# Tuning a minibinder against a peptidase

An arginine projects from a helix of the target peptidase, offering a charged tip for salt bridges and a long stem for packing. Beside it lie aromatic and aliphatic side chains, more arginines and several loops. The binder facing this surface is a 91-residue minibinder.

Target sequence: MPLVFRVSTRHSGARRFVRVTVYDTIEELRNAAHRYTRRLGTYQTGEFDQAYGVTHSFQRILIGADGEEQIPEGPTAAHIRLCQGRLGTSVVAHEATHAAMAIYDQDCLKKLGPVHEDMDREEVLCYLVGDLAARIVNLLYKYGCYDDVEM

Starting binder sequence: EKAFLPTGVDLDLKIKLDVSSKDFAKDLKAAVREELKKKGYPNVVSLQIIKRDGNIYYVDAEVKLADATDDTPSISAEILIAVEVIDINDN

Predicted starting complex, target first:
């Protein structure tokens, strides 16, 4: 049965959450990601064939009678799917970066602009990445996901 | 059927709502929460509307299945719900 937990960060100016699921096998991870993207109509053939981690971003949608742009309905910004035995620093950092980009896009992009254009914007993203990655790794240790690690 | 599937469960719902309401998003999430309770998922940790396709709204739900113990975290499941919304203003 997969392990599920949440982490949060405030560096975007709002408290945002990221759901993390740790599957027992890579096949379970890929099947879950496939079912999710197929259900939403966004699946591309082969997109998960070499994935050791997957991040789904929750994007803004238009909800309302007047069609005005709405912020996402809720504090969760992304869902990271990871796999037991493949929790190395590279994979966790890669997925945390995707989640940080999702948070930046939701909370910062319209106010601050693209990250690459300003040092202050870059620092916001750097803090988001660092905070998410650290909190994910801390919980992975707490839940024993590194107890039998042999790379 | 009362089948309880821990992860990757898909669910289809049909709900009547006032689509013109300023509170539509709140009403949709409240209706989904009630339907989840009826289907055996009374402890909903989060609900978010993540996609719209015409009158179909996709809701991501996290539901708690078991509380944490001294040695284990709580057990939760993801449910991706497709909600066909029927506007109460349409006859």
């Amino acid at each position: 049965m997969p392990l599920v937990f949440r982490v949060s960060t405030r560096h975007s100016g709002a408290r945002r959450f990221v759901r993390v699921t740790v599957y027992d096998t890579i096949e379970e991870l890929r099947n879950a990601a496939h079912r999710y993207t197929r259900r939403l109509g966004t699946y591309q053939t082969g997109e998960f064939d070499q994935a050791y981690g997957v991040t789904h971003s929750f994007q803004r949608i238009l909800i309302g009678a007047d069609g005005e742009e709405q912020i996402p309905e809720g504090p969760t910004a992304a869902h990271i799917r990871l796999c037991q035995g493949r929790l190395g620093t590279s994979v966790v950092a890669h997925e945390a970066t995707h989640a940080a980009m999702a948070i930046y896009d939701q909370d910062c992009l319209k106010k601050l602009g693209p990250v690459h254009e300003d040092m202050d914007r870059e620092e916001v993203l750097c803090y988001l990445v660092g905070d998410l990655a650290a909190r994910i790794v801390n919980l992975l240790y707490k839940y024993g996901c590194y107890d039998d690690v042999e790379m | 059927e009362k089948a309880f599937l821990p992860t990757g469960v898909d669910l289809d719902l049909k709900i009547k709502l006032d689509v013109s309401s300023k509170d539509f998003a709140k009403d949709l999430k409240a209706a989904v929460r009630e339907e989840l309770k009826k289907k055996g998922y009374p402890n909903v940790v989060s609900l978010q509307i993540i996609k719209r396709d015409g009158n179909i709204y996709y809701v991501d739900a996290e539901v708690k299945l078991a509380d944490a113990t001294d040695d284990t975290p709580s057990i939760s499941a993801e449910i991706l719900i497709a909600v066909e919304v029927i506007d109460i203003n349409d006859n």

All structures and binding outcomes here come from computation, not from measurement.

## 1. D12G

D12, on the binder's first strand, forms a salt bridge with target R39. What happens when glycine takes its place?

The variant is far less likely to bind, by the model, and has no reliable predicted pose. Glycine removes the charge that pairs with R39 and may also loosen the strand. The starting design remains the current lead.

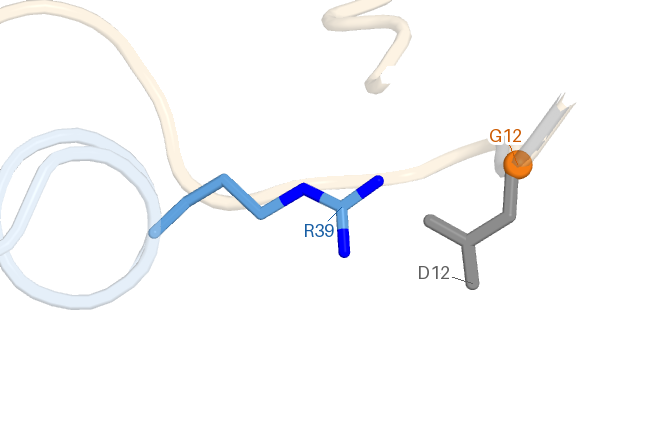
D12G laid onto the earlier design's pose, with the old side chain in gray, the new residue in orange and target R39 in blue. Each close-up shows one of several predicted models, with close polar atoms joined by dashes; only those that persist from model to model count as bonds in the text.

## 2. D10Y and I49E

Binder D10 rests against target R39, while I49, on the second strand, lies against target I61 and I63. How do tyrosine and glutamate fare there?

The predicted effect is strongly negative, and both swaps are dropped. The model cannot place this variant with confidence. A charge facing isoleucines is plausibly costly, as is losing an acid beside an arginine, but the two effects cannot be separated.

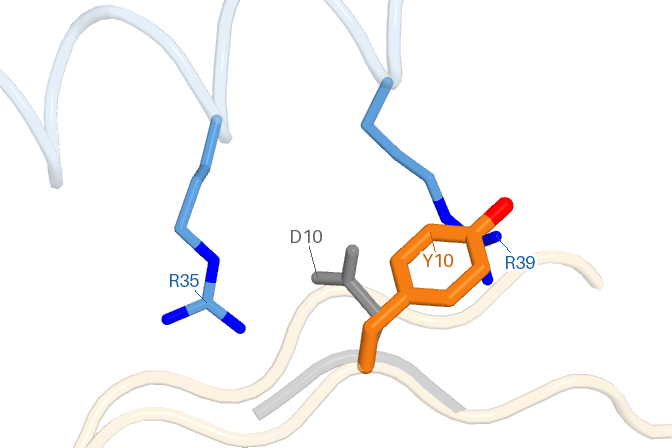
D10Y laid onto the earlier design's pose, near target R35 and R39.

## 3. G8E

In the first strand, G8 hydrogen-bonds to target R35 through its backbone. What does adding a glutamate side chain do?

The modelled interaction gets stronger, and this variant becomes the current lead. E8 hydrogen-bonds to target Y23 and leans on R35, which now bonds to the backbone of binder V9. The likely benefit is that glutamate reaches a polar partner that glycine cannot, in surroundings that suit a negative charge.

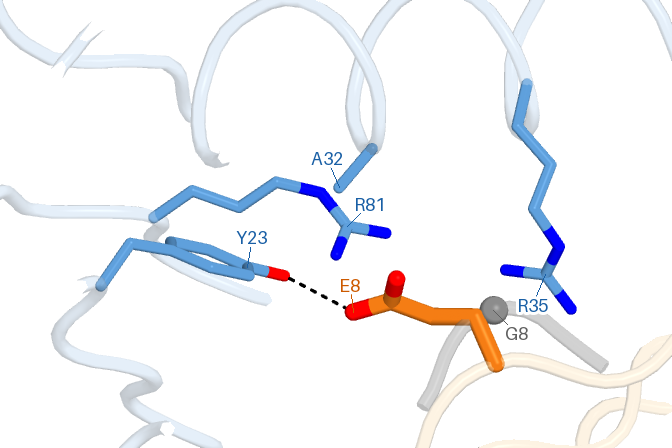
G8E among target Y23, A32, R35 and R81.

## 4. F4Y and S74A

Neither F4, in the binder's first strand, nor S74, in a loop, touches the target consistently. Does it matter if one gains a hydroxyl and the other loses one?

Predicted binding hardly moves, so neither swap is kept. Y4 only grazes target M1, and A74 only brushes target V4, probably too lightly to count.

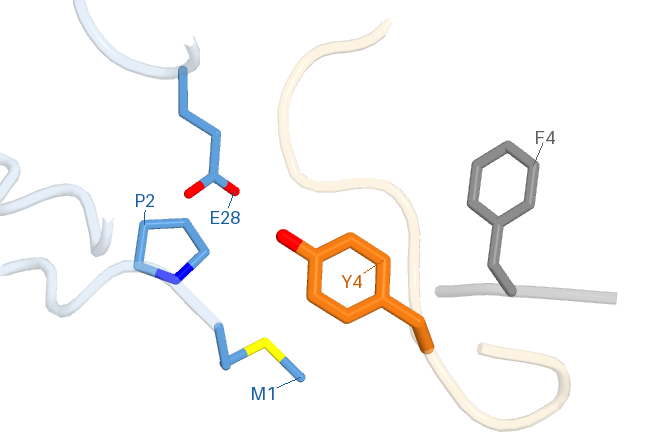
F4Y near target M1, P2 and E28.

## 5. P6A and S74A

Binder P6 sits in the first strand and, like S74, has no lasting target contact. What if both become alanine?

By the model, this variant is more likely to bind, and it becomes the current lead, carrying both swaps along with G8E. A6 makes a backbone-to-backbone hydrogen bond with target P2. Binder E1 and A3 gain bonds to target Y143, although E8 and V9 lose their contacts with R35.

Proline lacks a backbone NH, so replacing it probably lets the strand pair with the target's N-terminal segment. A74 still has no steady partner, making P6A the likelier cause, though it is not tested alone.

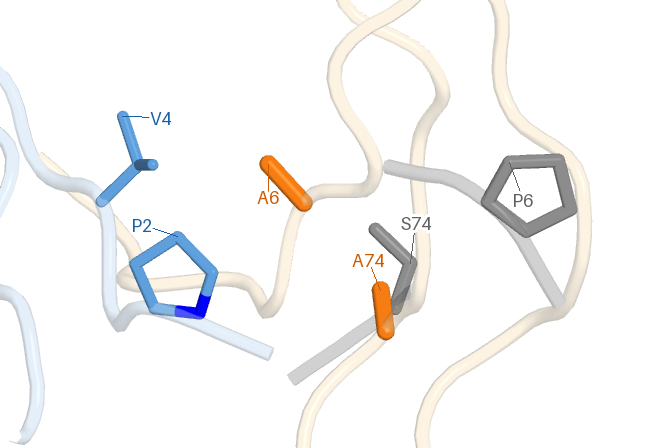
P6A and S74A with target P2 and V4, the old binder laid onto the new pose.

## 6. F4W

In the current lead, F4 pairs its backbone with target V4 and sets its ring against V4 and R6. How does the larger tryptophan compare?

The predicted effect is neutral, and F4 stays. W4 keeps those contacts and also reaches target F5. The backbone pairing, available to either residue, may matter more than ring size.

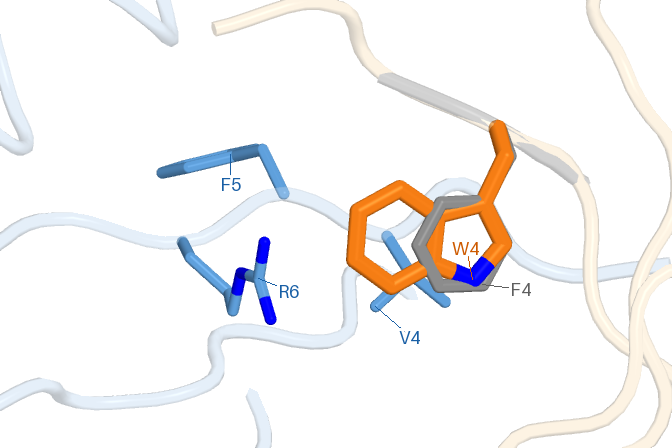
F4W beside target V4, F5 and R6.

## 7. E62L

E62, on the binder's third strand, forms a salt bridge with target R6. What follows when leucine removes the charge?

The modelled interaction is about as strong as before, and the swap is not adopted. L62 has no steady contact with the target. The bridge seems dispensable, perhaps because water competes well for these charges.

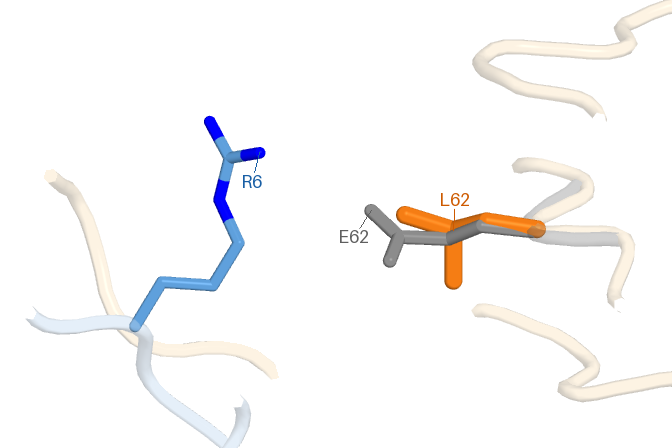
E62L near target R6.

## 8. Q48N and K51Q

On the second strand, Q48 lies against target G74 and T76, hydrogen-bonding to the backbone and side chain of T76. Binder K51 touches target L40 and Q59. What comes of shortening both?

The modelled interaction gets weaker, so the current lead stands. N48 keeps the bond to the T76 backbone but loses the side-chain bond and packs against target F58 instead. Q51 bonds to the L40 backbone and leaves Q59, while binder I49 slips off target I61. Reduced reach toward the target's loops could explain this, though either swap may be responsible.

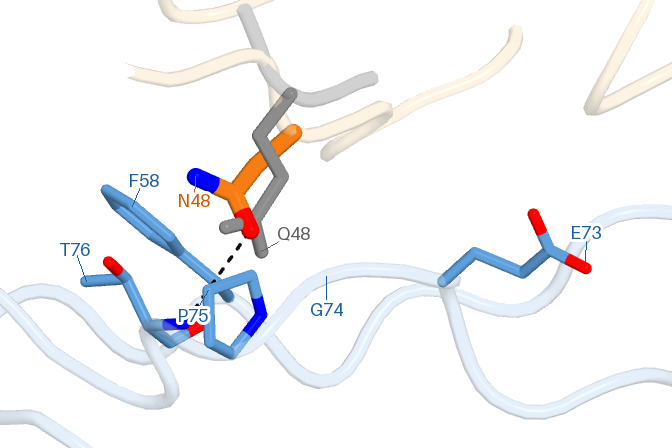
Q48N with target F58 and the loop from E73 to T76.

## 9. I75M

I75, on the binder's fourth strand, touches target M1. Does a flexible methionine change anything?

The variant is about equally likely to bind, by the model, and I75 is retained. M75 meets the same target residue, suggesting that either nonpolar shape serves beside the end of the target chain.

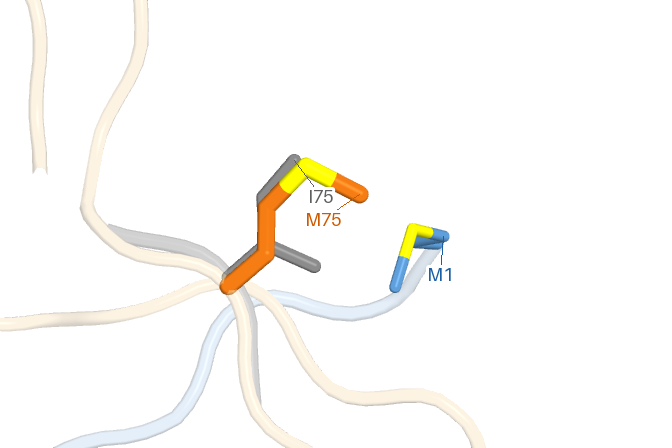
I75M next to target M1.

## 10. L11H and L80Y

Binder L11 bonds to target R39 through its backbone, and L80, on the fourth strand, nestles against Y36, R39 and L40 of the target helix. How do two polar rings behave here?

Their predicted effect is negative, and neither is carried forward. H11 preserves the backbone bond. Y80 stays against Y36 and hydrogen-bonds with R39 and R81, but no longer packs against R39 or L40. The binder's N-terminus also loses its bonds to target Y143. Leucine may fit the helix better than tyrosine, although the histidine could contribute too.

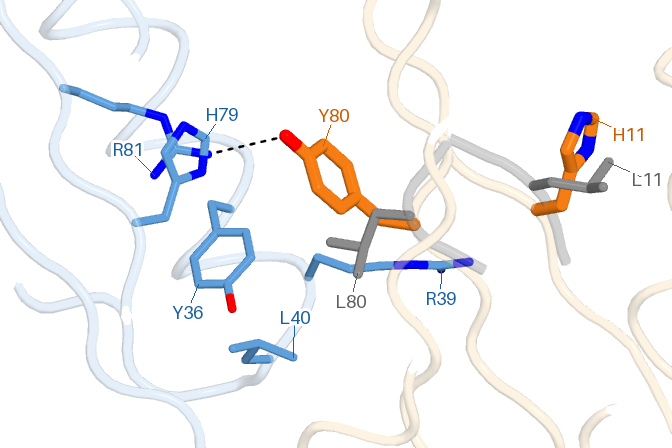
L80Y and L11H with target Y36, R39, L40, H79 and R81.

## 11. I50F and E78Q

Second-strand I50 packs against target Y36 and F58 and pairs its backbone with Q59. Fourth-strand E78 touches target V4 and forms a salt bridge with R19. What do a larger hydrophobe and a neutral amide bring?

Predicted binding stays level, leaving the current lead in place. F50 keeps the old contacts and adds target L40, which binder L80 gives up, while Q78 holds R19 by a hydrogen bond. Both swaps may be tolerated, or their effects may cancel.

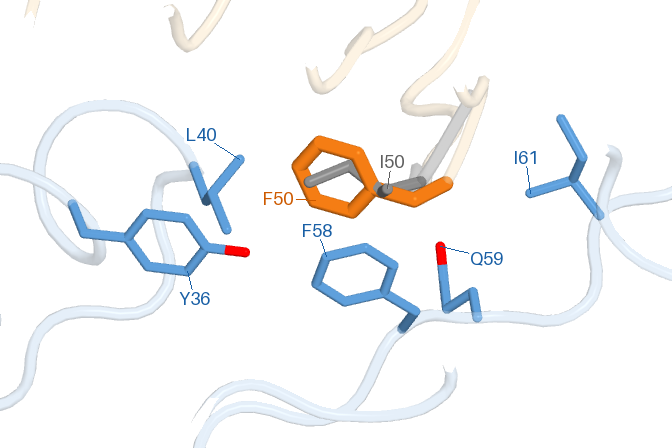
I50F among target Y36, L40, F58, Q59 and I61.

## 12. A6P and D60I

Binder A6 pairs with the backbone of target P2, and D60, on the third strand, forms a salt bridge with target R19. What happens with proline back at 6 and isoleucine at 60?

The model finds this variant less likely to bind, and it is set aside. The pose shifts, P6 has no steady contact, and the bonds from binder E1 and A3 to target Y143 disappear. I60 settles against target Y36 and F58. Proline probably undoes the strand pairing seen in variant 5, though the lost salt bridge may add to the cost.

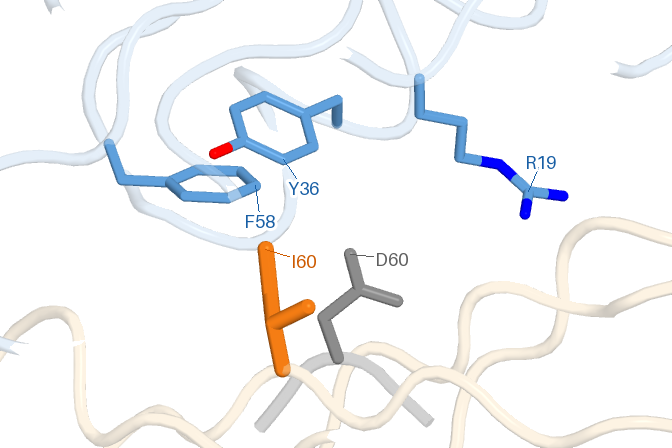
D60I with target R19, Y36 and F58.

## 13. Q48L and I49N

Binder Q48 hydrogen-bonds to target T76, while I49 touches target I61 and bonds through its backbone to E73. What if the polar position turns nonpolar and the nonpolar one polar?

The modelled interaction weakens, and both swaps are discarded. L48 leaves T76 for target F58, and N49 only skims Q59, I61 and E73. Each side chain seems mismatched to its former partners, but their shares of the loss are unknown.

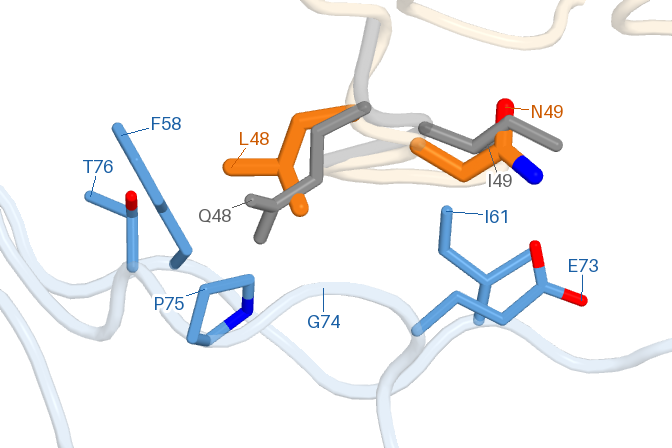
Q48L and I49N with target F58, I61 and the loop from E73 to T76.

## 14. K51I

Binder K51 lies along target L40 and Q59. What does an uncharged, branched isoleucine do there?

There is no real change in predicted binding, and lysine stays. I51 touches the same residues, although binder I50 loses target Y36 and L80 loses L40. Lysine's charge appears unnecessary here.

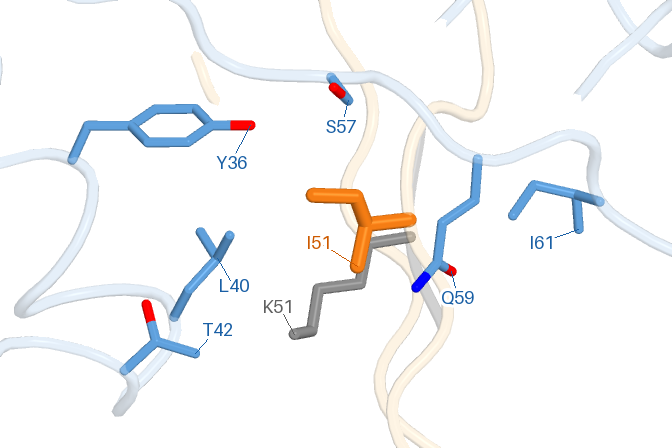
K51I near target Y36, L40, T42, Q59 and I61.

## 15. L5V

L5, in the binder's first strand, rests on target M1 and L3. How does the shorter valine do?

By the model, binding is about as likely as before, so L5 remains. V5 keeps M1 and trades L3 for P2, apparently exchanging one modest nonpolar contact for another.

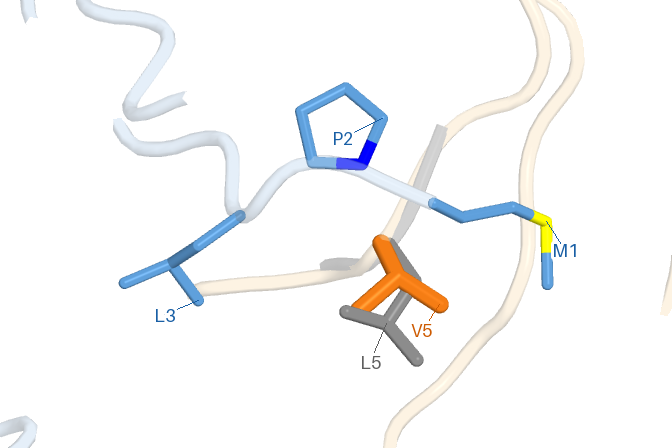
L5V beside target M1, P2 and L3.

## 16. L11Q

Binder L11 meets target R39 with a backbone hydrogen bond. What is the effect of glutamine here, with no other swap?

The modelled interaction holds steady, and the current lead is unchanged. Q11 makes the same bond, as histidine does, so the side chain probably matters little. That points toward L80Y as the trouble in variant 10, without proving it.

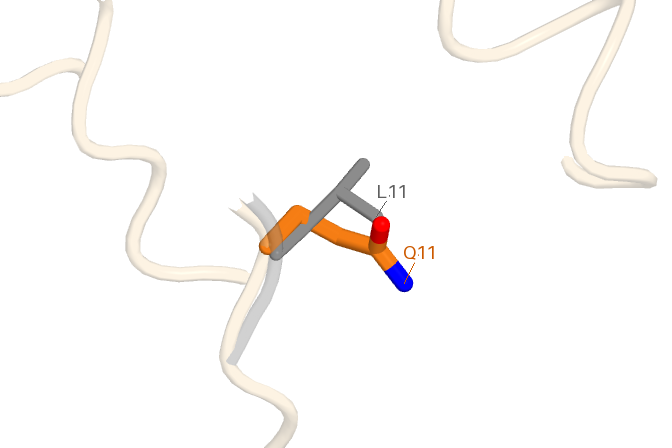
L11Q, with no target residue close enough to be drawn.

## 17. A6S and K51L

Binder A6 bonds to the backbone of target P2, and K51 contacts target L40 and Q59. How do serine and leucine work together?

The predicted effect is negative, and the pair is not kept. S6 retains the backbone bond, L51 keeps L40 but loses Q59, and binder Y58 stops packing against target R39. Position 51 also loses Q59 in variant 8, whereas the tolerated isoleucine keeps it. That contact may therefore matter, but a cost from serine cannot be excluded.

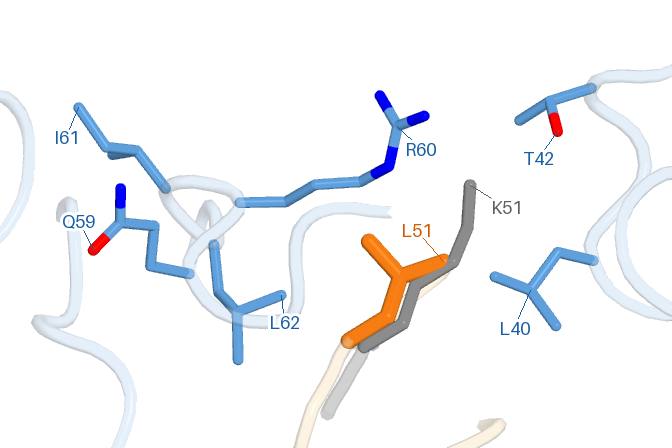
K51L near target L40, T42, Q59 and I61.

## What the predictions favor

The best design overall is variant 5, which carries G8E, P6A and S74A. It has a confidently predicted interface and is far more likely to bind than the start, by the model.

Final binder sequence: EKAFLATEVDLDLKIKLDVSSKDFAKDLKAAVREELKKKGYPNVVSLQIIKRDGNIYYVDAEVKLADATDDTPAISAEILIAVEVIDINDN

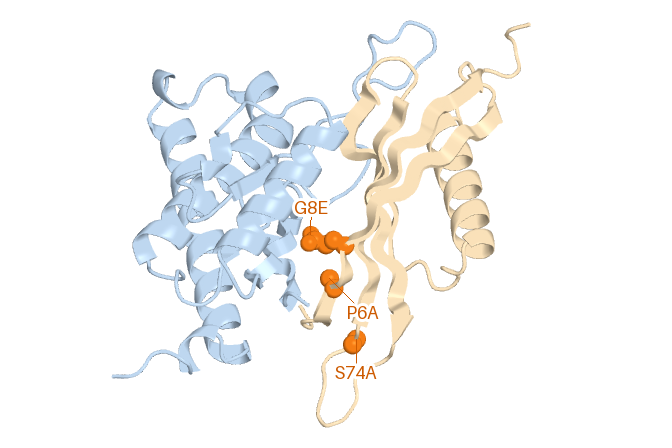
The whole final complex, with the target in pale blue, the binder in pale orange and the side chains that differ from the start as orange spheres.

Along the binder's first strand, the predictions favor acidic side chains facing the target's arginines. D12 pairs with R39, and E8 reaches Y23 and R81, with single swaps supporting both positions. D10 bridges R35 and R39, though it is never changed alone. Earlier in that strand, positions 4 and 6 pair with the target's backbone, and alanine is the favored residue at 6.

On the other strands, the predictions favor nonpolar residues at 49, 50 and 80, covering target I61, F58, Y36 and L40. They also favor glutamine at 48 for bonding to T76, and perhaps a side chain at 51 that reaches Q59. These preferences rest mostly on paired swaps and are less certain. Positions 4, 5, 11, 62 and 75 each accept a different side chain with little predicted effect.

The changes to avoid, by the model, are glycine at 12 and probably proline at 6, a polar or charged residue at 49, a shorter or nonpolar one at 48, and tyrosine at 80.